# Designing a minibinder against pantothenate kinase

The target is pantothenate kinase from an unclassified Marinobacterium, possibly a single domain of it.

Target sequence: MISKQVQHLLSWLTNYHQLGTRVVIAVVGPPGAGKSTFSEELVDTYNNTKGDGQAAVIPMDGFHLTNEILVERGRLDRKGAPDTFDVQGLISLVRRIKQADADVRYPIFDRSIEASHIDAGLLPKGCEVVVVEGNYLLLDEAPWSELAPYFDLTVFTSPTFEELERRLIQRWLDHGYTQQQAEQKAWKNDLPNAKTVVERSRKADLVFDQD

Starting binder sequence: MLEEVFYRALKEAGFSDEAWEKLARNPGSLYFGIRGAEFFGSEEAVRAARRSSDPFEQFAANSVAWLIENGVPAELLFSPELLEELRRYREERR

Modelled complex:
Amino acid sequence: MISKQVQHLLSWLTNYHQLGTRVVIAVVGPPGAGKSTFSEELVDTYNNTKGDGQAAVIPMDGFHLTNEILVERGRLDRKGAPDTFDVQGLISLVRRIKQADADVRYPIFDRSIEASHIDAGLLPKGCEVVVVEGNYLLLDEAPWSELAPYFDLTVFTSPTFEELERRLIQRWLDHGYTQQQAEQKAWKNDLPNAKTVVERSRKADLVFDQD
Amino acid sequence: MLEEVFYRALKEAGFSDEAWEKLARNPGSLYFGIRGAEFFGSEEAVRAARRSSDPFEQFAANSVAWLIENGVPAELLFSPELLEELRRYREERR
């Protein structure tokens, strides 16, 4: 069963796509909001209708700064915060995606080594709909705000902070941390990042509340 | 919701819906203020944490102070009855 939010966005795409150009969509929300699940459902549904390879998801997480850089900056304990990403690299990538004139390679984050594989992802020239998903794509401050011209449609989704905290704790538990450790990671890092996203992002074109 | 427990306590103490709406427009600050009050347990602990060199303690303490600056009485916010109700709510939802 396709979610009502995905069906709504597909209706938008049908009307917008009549212009005959690549659509670049930003899917934004705090950590734990379910951006990846939403983005994958949208892309899968579009491709089932339009043919394989017509839509793709590009996650921001390939642009994490390396742990070595974060250690040098004293920021490893805040990995995932806005200043812990290669934002200039992301801006360059999204610009090339919007140009839609060539195949585009992009980094893919590999959690098993906590590092990105440079050029591991491939976006074909013919891809009609590109979903860029990430926490800070609508952050209303430099350098993140430089992304704004490249998005044709912006989507924001978040549950309540209580639900975010529950999901974030569960995620850390699923990765083998104790209850106390999971709570500390969510409380001291993930939730401050979530507050930044919710309160300092510019308004999206579409906002999907979660219950 | 944690915010609903807090809302009921404020309404019982005479807090207006208009004042609540101002808090609720900032859901992150509201959530962290409530959770911070539970975390610190007293106004004295909040004042100490605001002077801490730990950036997270400063962040959390400032969120609690934000509630007080926006009209939540400190004696209500740190009342044993409210803090225990908030703690009980969260424990039941784990």
């Amino acid at each position: 069963m396709i979610s009502k939010q995905v069906q709504h966005l597909l209706s938008w795409l049908t009307n917008y796509h009549q212009l005959g150009t690549r659509v670049v969509i930003a899917v934004v929300g705090p950590p734990g909001a379910g951006k990846s699940t939403f983005s994958e459902e949208l892309v899968d549904t579009y491709n089932n209708t339009k043919g394989d390879g017509q839509a793709a998801v590009i996650p921001m997480d390939g642009f994490h700064l390396t742990n070595e850089i974060l250690v040098e900056r004293g920021r490893l304990d805040r990995k995932g915060a806005p200043d812990t990403f290669d934002v200039q690299g992301l801006i360059s990538l999204v610009r090339r995606i919007k140009q839609a004139d060539a195949d585009v390679r992009y980094p893919i984050f590999d959690r098993s080594i906590e590092a990105s594989h440079i050029d591991a992802g491939l976006l074909p020239k013919g891809c009609e709909v590109v979903v860029v998903e990430g926490n800070y794509l609508l952050l209303d401050e430099a350098p993140w705000s430089e992304l704004a011209p490249y998005f044709d449609l912006t989507v924001f989704t978040s549950p309540t902070f209580e639900e975010l905290e529950r999901r974030l704790i569960q995620r850390w538990l699923d990765h083998g941390y104790t209850q106390q450790q999971a709570e500390q990671k969510a409380w001291k890092n993930d939730l401050p990042n979530a507050k930044t996203v919710v309160e300092r992002s510019r308004k999206a074109d579409l906002v999907f509340d979660q219950d | 919701m944690l915010e609903e427990v807090f809302y009921r306590a404020l309404k019982e103490a005479g807090f207006s819906d208009e004042a609540w709406e101002k808090l609720a427009r900032n859901p992150g600050s509201l959530y962290f203020g409530i959770r911070g009050a539970e975390f610190f347990g007293s106004e004295e602990a909040v004042r100490a944490a605001r002077r801490s060199s730990d950036p997270f303690e400063q962040f959390a303490a400032n969120s609690v102070a934000w509630l007080i600056e926006n009209g939540v009485p400190a004696e209500l916010l740190f009342s044993p009855e409210l803090l225990e109700e908030l703690r009980r709510y969260r424990e039941e939802r784990r």

All structures and outcomes here are computed predictions, and none has been tested by experiment.

## M1S

The starting binder is our first incumbent, the design to beat. What happens when its opening methionine becomes serine?

Result: The design scores level with the incumbent, which stays. M1 rests against the target's T160, whereas serine only grazes the target's E162, and binder L2 loses its backbone hydrogen bond to E162. These contacts appear to matter little.

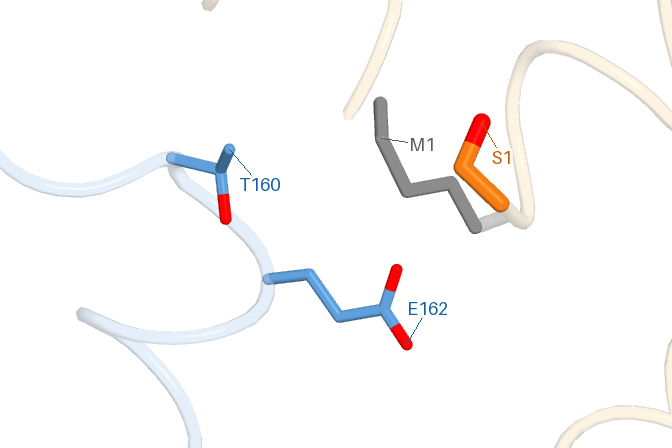
M1S beside target T160 and E162, with the old side chain gray, the new one orange and target residues blue. The close-ups each come from a single predicted structure, whose polar contacts are dashed; only those that persist from model to model count as bonds in the text.

## P27F

How does phenylalanine fare in place of proline in the binder's third helix?

Result: It scores far below the incumbent and is dropped. P27 lies against the target's F161, but the variant cannot be placed reliably. A large ring may not fit where the compact proline sits.

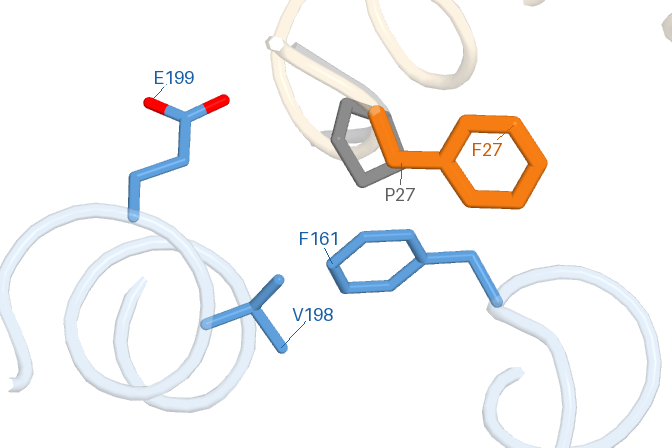
P27F with target F161, V198 and E199.

## G28N

What if the neighboring glycine becomes asparagine?

Result: This design falls far below the incumbent. G28 hydrogen-bonds through its backbone to the target's E199. The variant's position is uncertain, but an added side chain plausibly obstructs so close an approach.

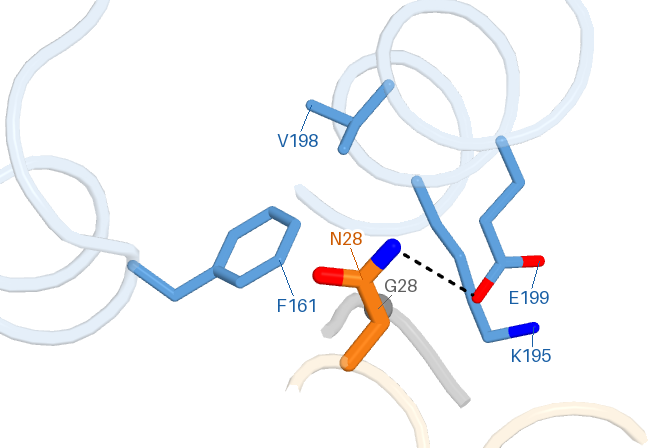
G28N with target F161, K195, V198 and E199.

## Y31N

Further along that helix, what does exchanging tyrosine for asparagine do?

Result: The change puts the design far below the incumbent, with no dependable placement on the target. Y31 leans on the target's F161 and E162 and hydrogen-bonds to E165. Asparagine can form hydrogen bonds too, but probably lacks the necessary reach and broad surface.

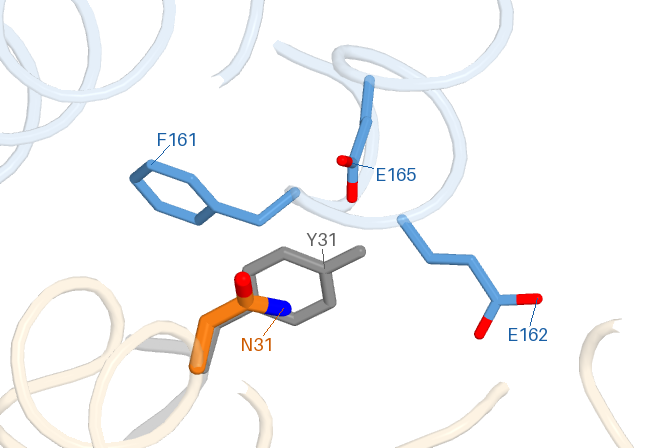
Y31N laid onto the earlier design's pose, with target F161, E162 and E165.

## S29A

Serine and alanine differ by a hydroxyl group. Does that matter at binder position 29?

Result: The design scores below the incumbent. Alanine keeps the backbone hydrogen bond to the target's E199 but cannot make serine's side-chain bond, and binder P27 loses touch with target F161. The hydroxyl seems a useful partner for the glutamate.

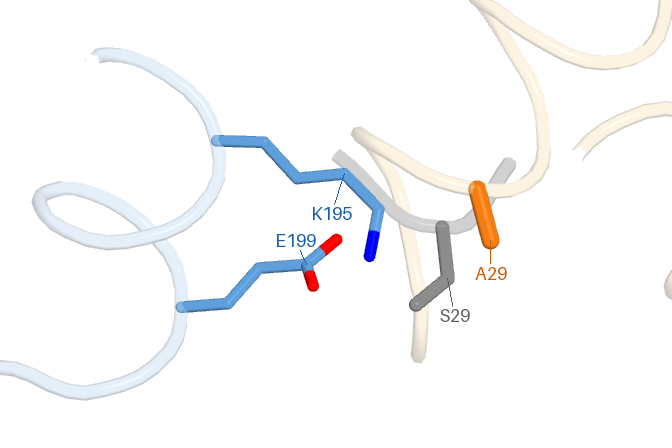
S29A with target K195 and E199.

## F59V

In the binder's fifth helix, how does valine compare with phenylalanine at position 59?

Result: Valine scores far below the incumbent. It touches the same target residues, P192 and K195, and binder P55 even gains a contact with target R78. The contacts do not explain the drop, though valine may cover this patch less fully.

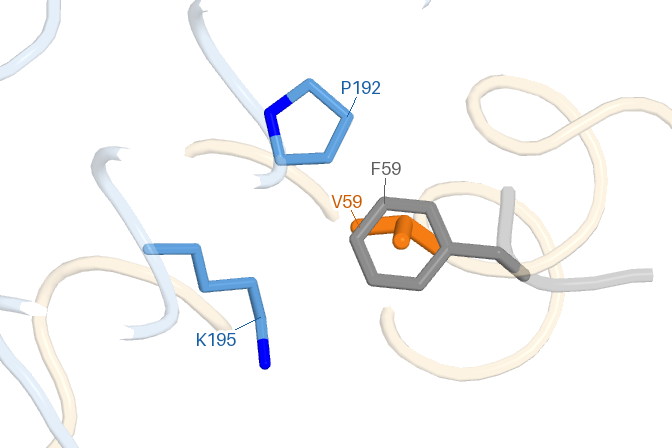
F59V with target P192 and K195.

## F56E

One turn earlier, what comes of replacing phenylalanine with glutamate?

Result: The design lands below the incumbent. F56 lies across the target's W187, K188 and P192. Glutamate retains W187 and K188 but forms no salt bridge with the lysine, and binder S29 loses its side-chain bond to target E199. A charge may be poorly suited to lying against tryptophan.

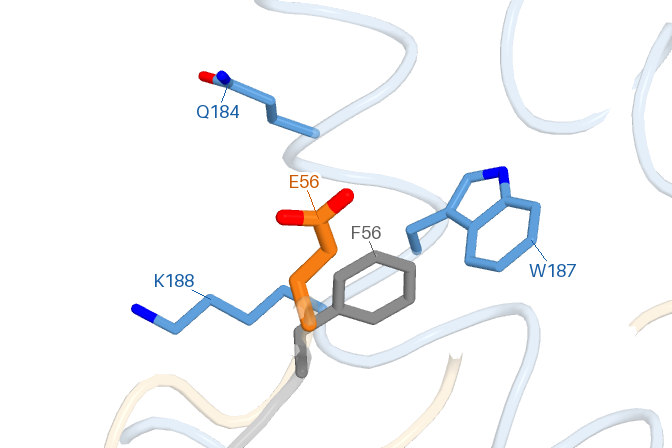
F56E, with the old binder laid onto the new pose, near target Q184, W187 and K188.

## R35E

Back in the third helix, what follows from reversing the charge at position 35?

Result: The design scores far below the incumbent, and its pose is unresolved. R35 forms a salt bridge with the target's E165 and rests against W187. Glutamate would probably turn that attraction into repulsion.

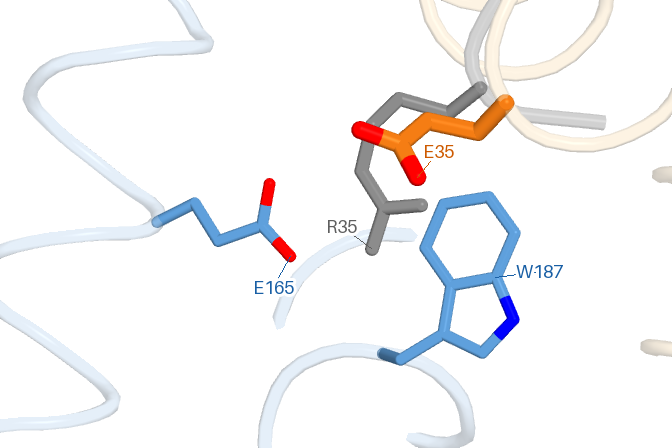
R35E laid onto the earlier design's pose, with target E165 and W187.

## P27Y

How does tyrosine do at binder position 27?

Result: Like phenylalanine, it scores far below the incumbent. It keeps proline's contact with the target's F161, and binder R35 settles against target E165, but binder S29 loses its side-chain bond to E199. Both aromatic variants suggest that bulk here disturbs the seating of the helix.

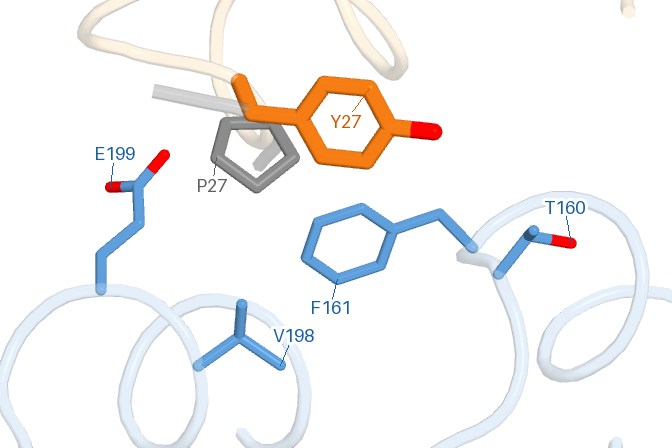
P27Y with target T160, F161, V198 and E199.

## G36A

What does adding a methyl group do at position 36, in the binder's third helix?

Result: The design scores above the incumbent and replaces it. Glycine only brushes the target's W187, while alanine sits against it. Binder F39 also reaches W187, although P27 leaves target F161. The methyl probably fills a small gap, and alanine generally stabilizes helices better than glycine.

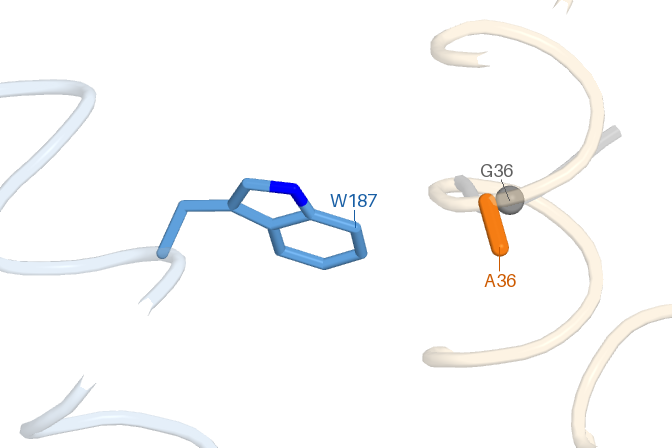
G36A with target W187.

## F56V

With G36A in place, what happens when binder F56 becomes valine?

Result: This design scores above the incumbent, so F56V is carried forward too. Valine keeps the target's W187 and K188 and trades P192 for Q184. Binder F32 shifts from target P192 to F161, binder R35 and P55 gain packing against target E165 and K188 respectively, and binder R94 loses its salt bridge with target E183.

A smaller side chain may let the binder settle better, provided it is nonpolar. The comparison with glutamate is imperfect, since that design lacks G36A.

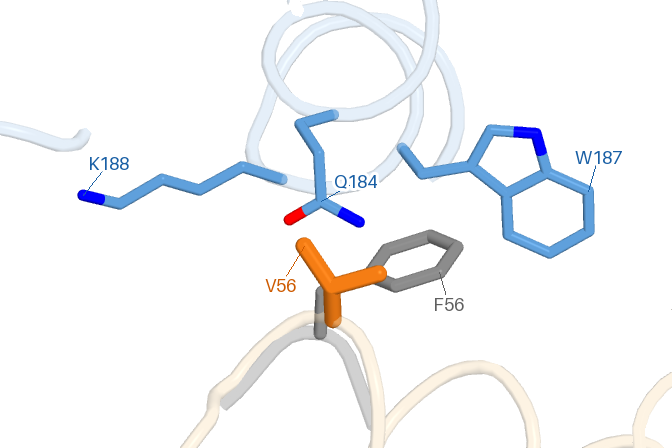
F56V, with the old binder laid onto the new pose, near target Q184, W187 and K188.

## F32L

How does leucine compare with phenylalanine at position 32 of the third helix?

Result: Leucine lifts the design above the incumbent and joins G36A and F56V. It meets the same target residues: F161, W187, L191 and K195. Binder N26, P27 and Y31 gain packing against target E199, V198 and E165 respectively, while binder P55 and V56 release K188 and Q184. Leucine probably fills this largely hydrophobic hollow while letting the helix sit more snugly.

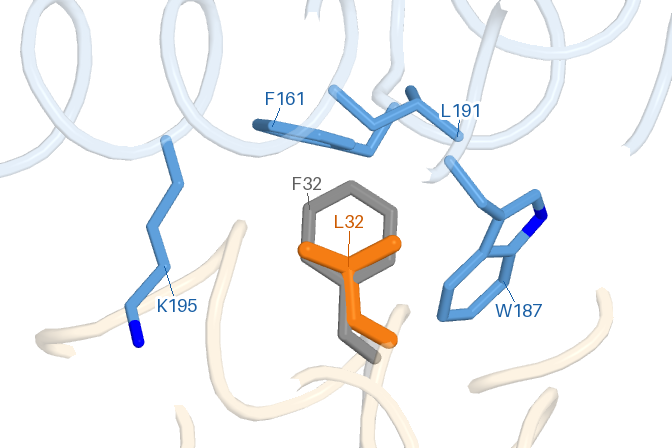
F32L with target F161, W187, L191 and K195.

## L32A

What if that leucine becomes alanine?

Result: The design scores far below the incumbent, and leucine stays. Of leucine's partners on the target, alanine reaches only W187. Binder P55, V56 and F59 pick up target K188, Q184 and L191 respectively, apparently without compensating. The hollow seems to suit a medium-sized side chain, with alanine leaving it underfilled.

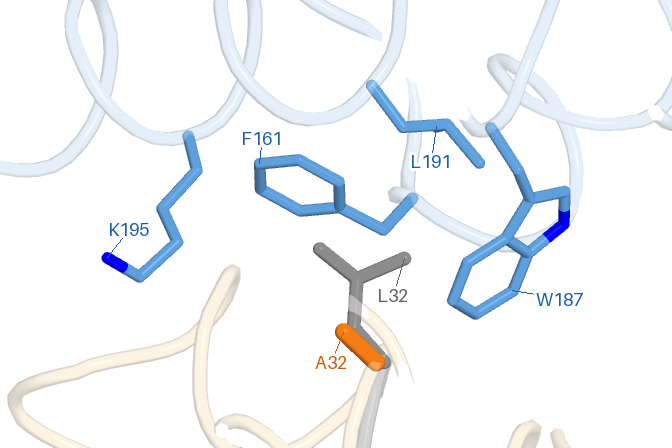
L32A with target F161, W187, L191 and K195.

## A61G

What is the effect of glycine in place of alanine in the binder's fifth helix?

Result: The design scores about even with the incumbent and is not kept. Neither residue makes lasting contact with the target, and any cost to the helix does not show.

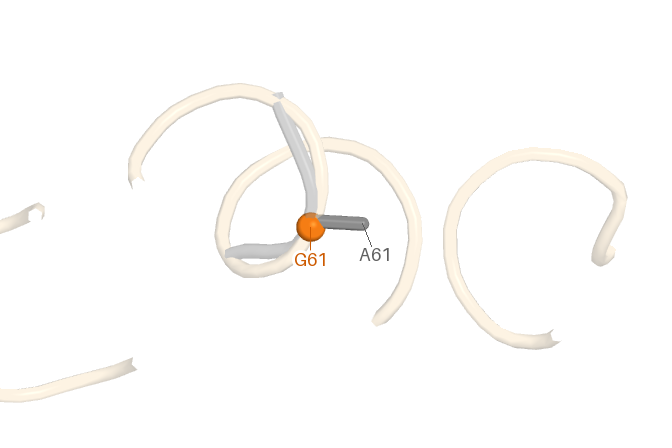
A61G, with no target residue close enough to draw.

## L2I

How does isoleucine fare in place of leucine in the binder's first helix?

Result: The two designs score about alike, so the incumbent stands. Both residues hydrogen-bond to the target's E162 through the backbone, which likely explains the indifference to side-chain shape.

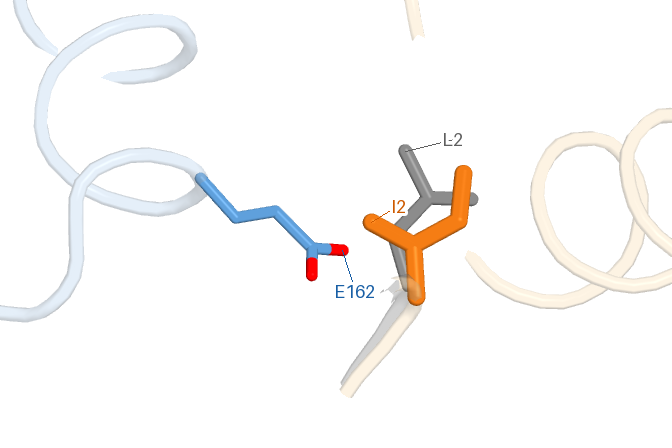
L2I with target E162.

## M1S

What does serine at position 1 do alongside G36A, F56V and F32L?

Result: Once more the design scores level with the incumbent, and methionine stays. The contact with the target's T160 again gives way to a glancing touch on E162, suggesting that the binder's tip contributes little.

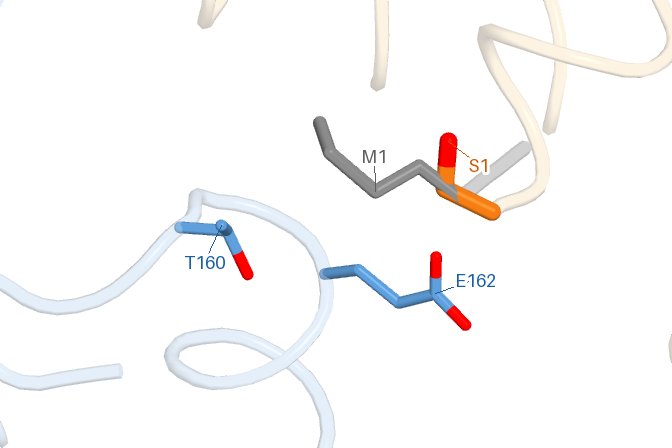
M1S with target T160 and E162.

## E75D

What happens when a glutamate in the binder's sixth helix is shortened to aspartate?

Result: The design scores neither clearly above nor below the incumbent, which remains. The charge is preserved, and neither side chain steadily engages the target.

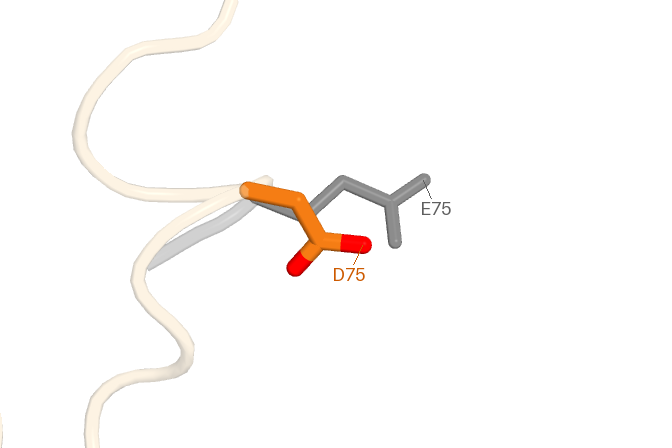
E75D, with no target residue close enough to draw.

## R35Y

How does tyrosine compare with arginine at binder position 35?

Result: It scores far below the incumbent and is dropped. Tyrosine still touches the target's E165 and W187, but the salt bridge disappears and binder A36 loses contact with W187. Together with R35E, this suggests that the position needs arginine's positive charge as well as its packing.

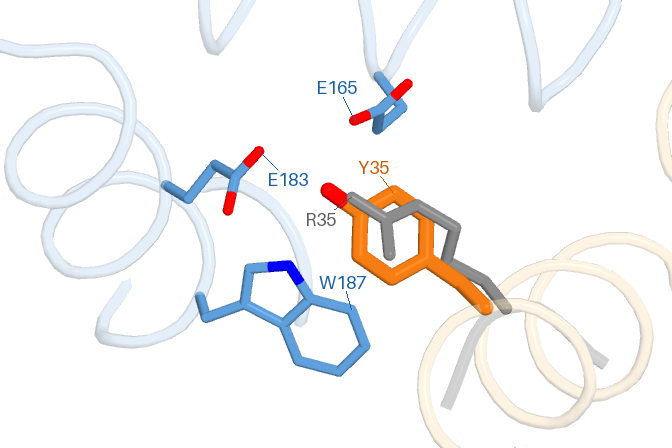
R35Y with target E165, E183 and W187.

## The final design

The best design carries F32L, G36A and F56V. It scores far above the starting binder, and its interface is predicted with confidence.

Final binder sequence: MLEEVFYRALKEAGFSDEAWEKLARNPGSLYLGIRAAEFFGSEEAVRAARRSSDPVEQFAANSVAWLIENGVPAELLFSPELLEELRRYREERR

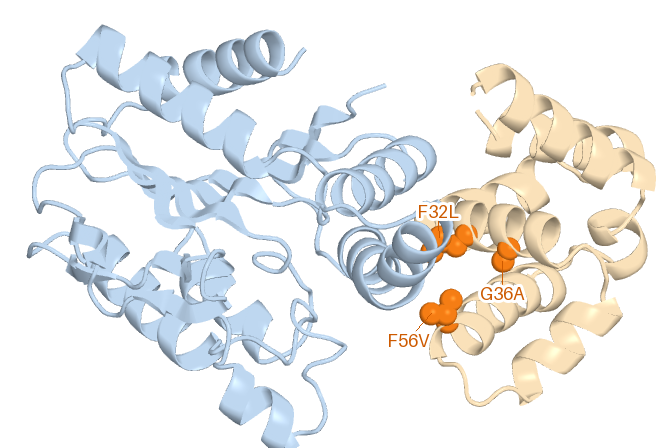
The final complex, with the target pale blue, the binder pale orange and the side chains that differ from the start as orange spheres.

## What this target wants from a binder

The predictions favor an interface carried by the binder's third and fifth helices, with nonpolar side chains sized to fit around the target's W187. Leucine at binder position 32 suits the hollow formed by target F161, W187, L191 and K195 better than phenylalanine and far better than alanine. Alanine at 36 and valine at 56 flank W187, while position 59, against target P192 and K195, favors phenylalanine over valine.

Around this core, the predictions favor partners for the target's glutamates. Binder R35 supplies a salt bridge to E165, and Y31 hydrogen-bonds to it while covering target F161 and E162. Binder G28 and S29 hold target E199, with compact P27 beside them.

The changes to avoid, on these predictions, are aromatic bulk at binder position 27, asparagine at 28 or 31, loss of the hydroxyl at 29, loss of the positive charge at 35, glutamate at 56, and too small a side chain at 32 or 59. Positions 1, 2, 61 and 75 tolerate the changes tried but gain nothing clear from them.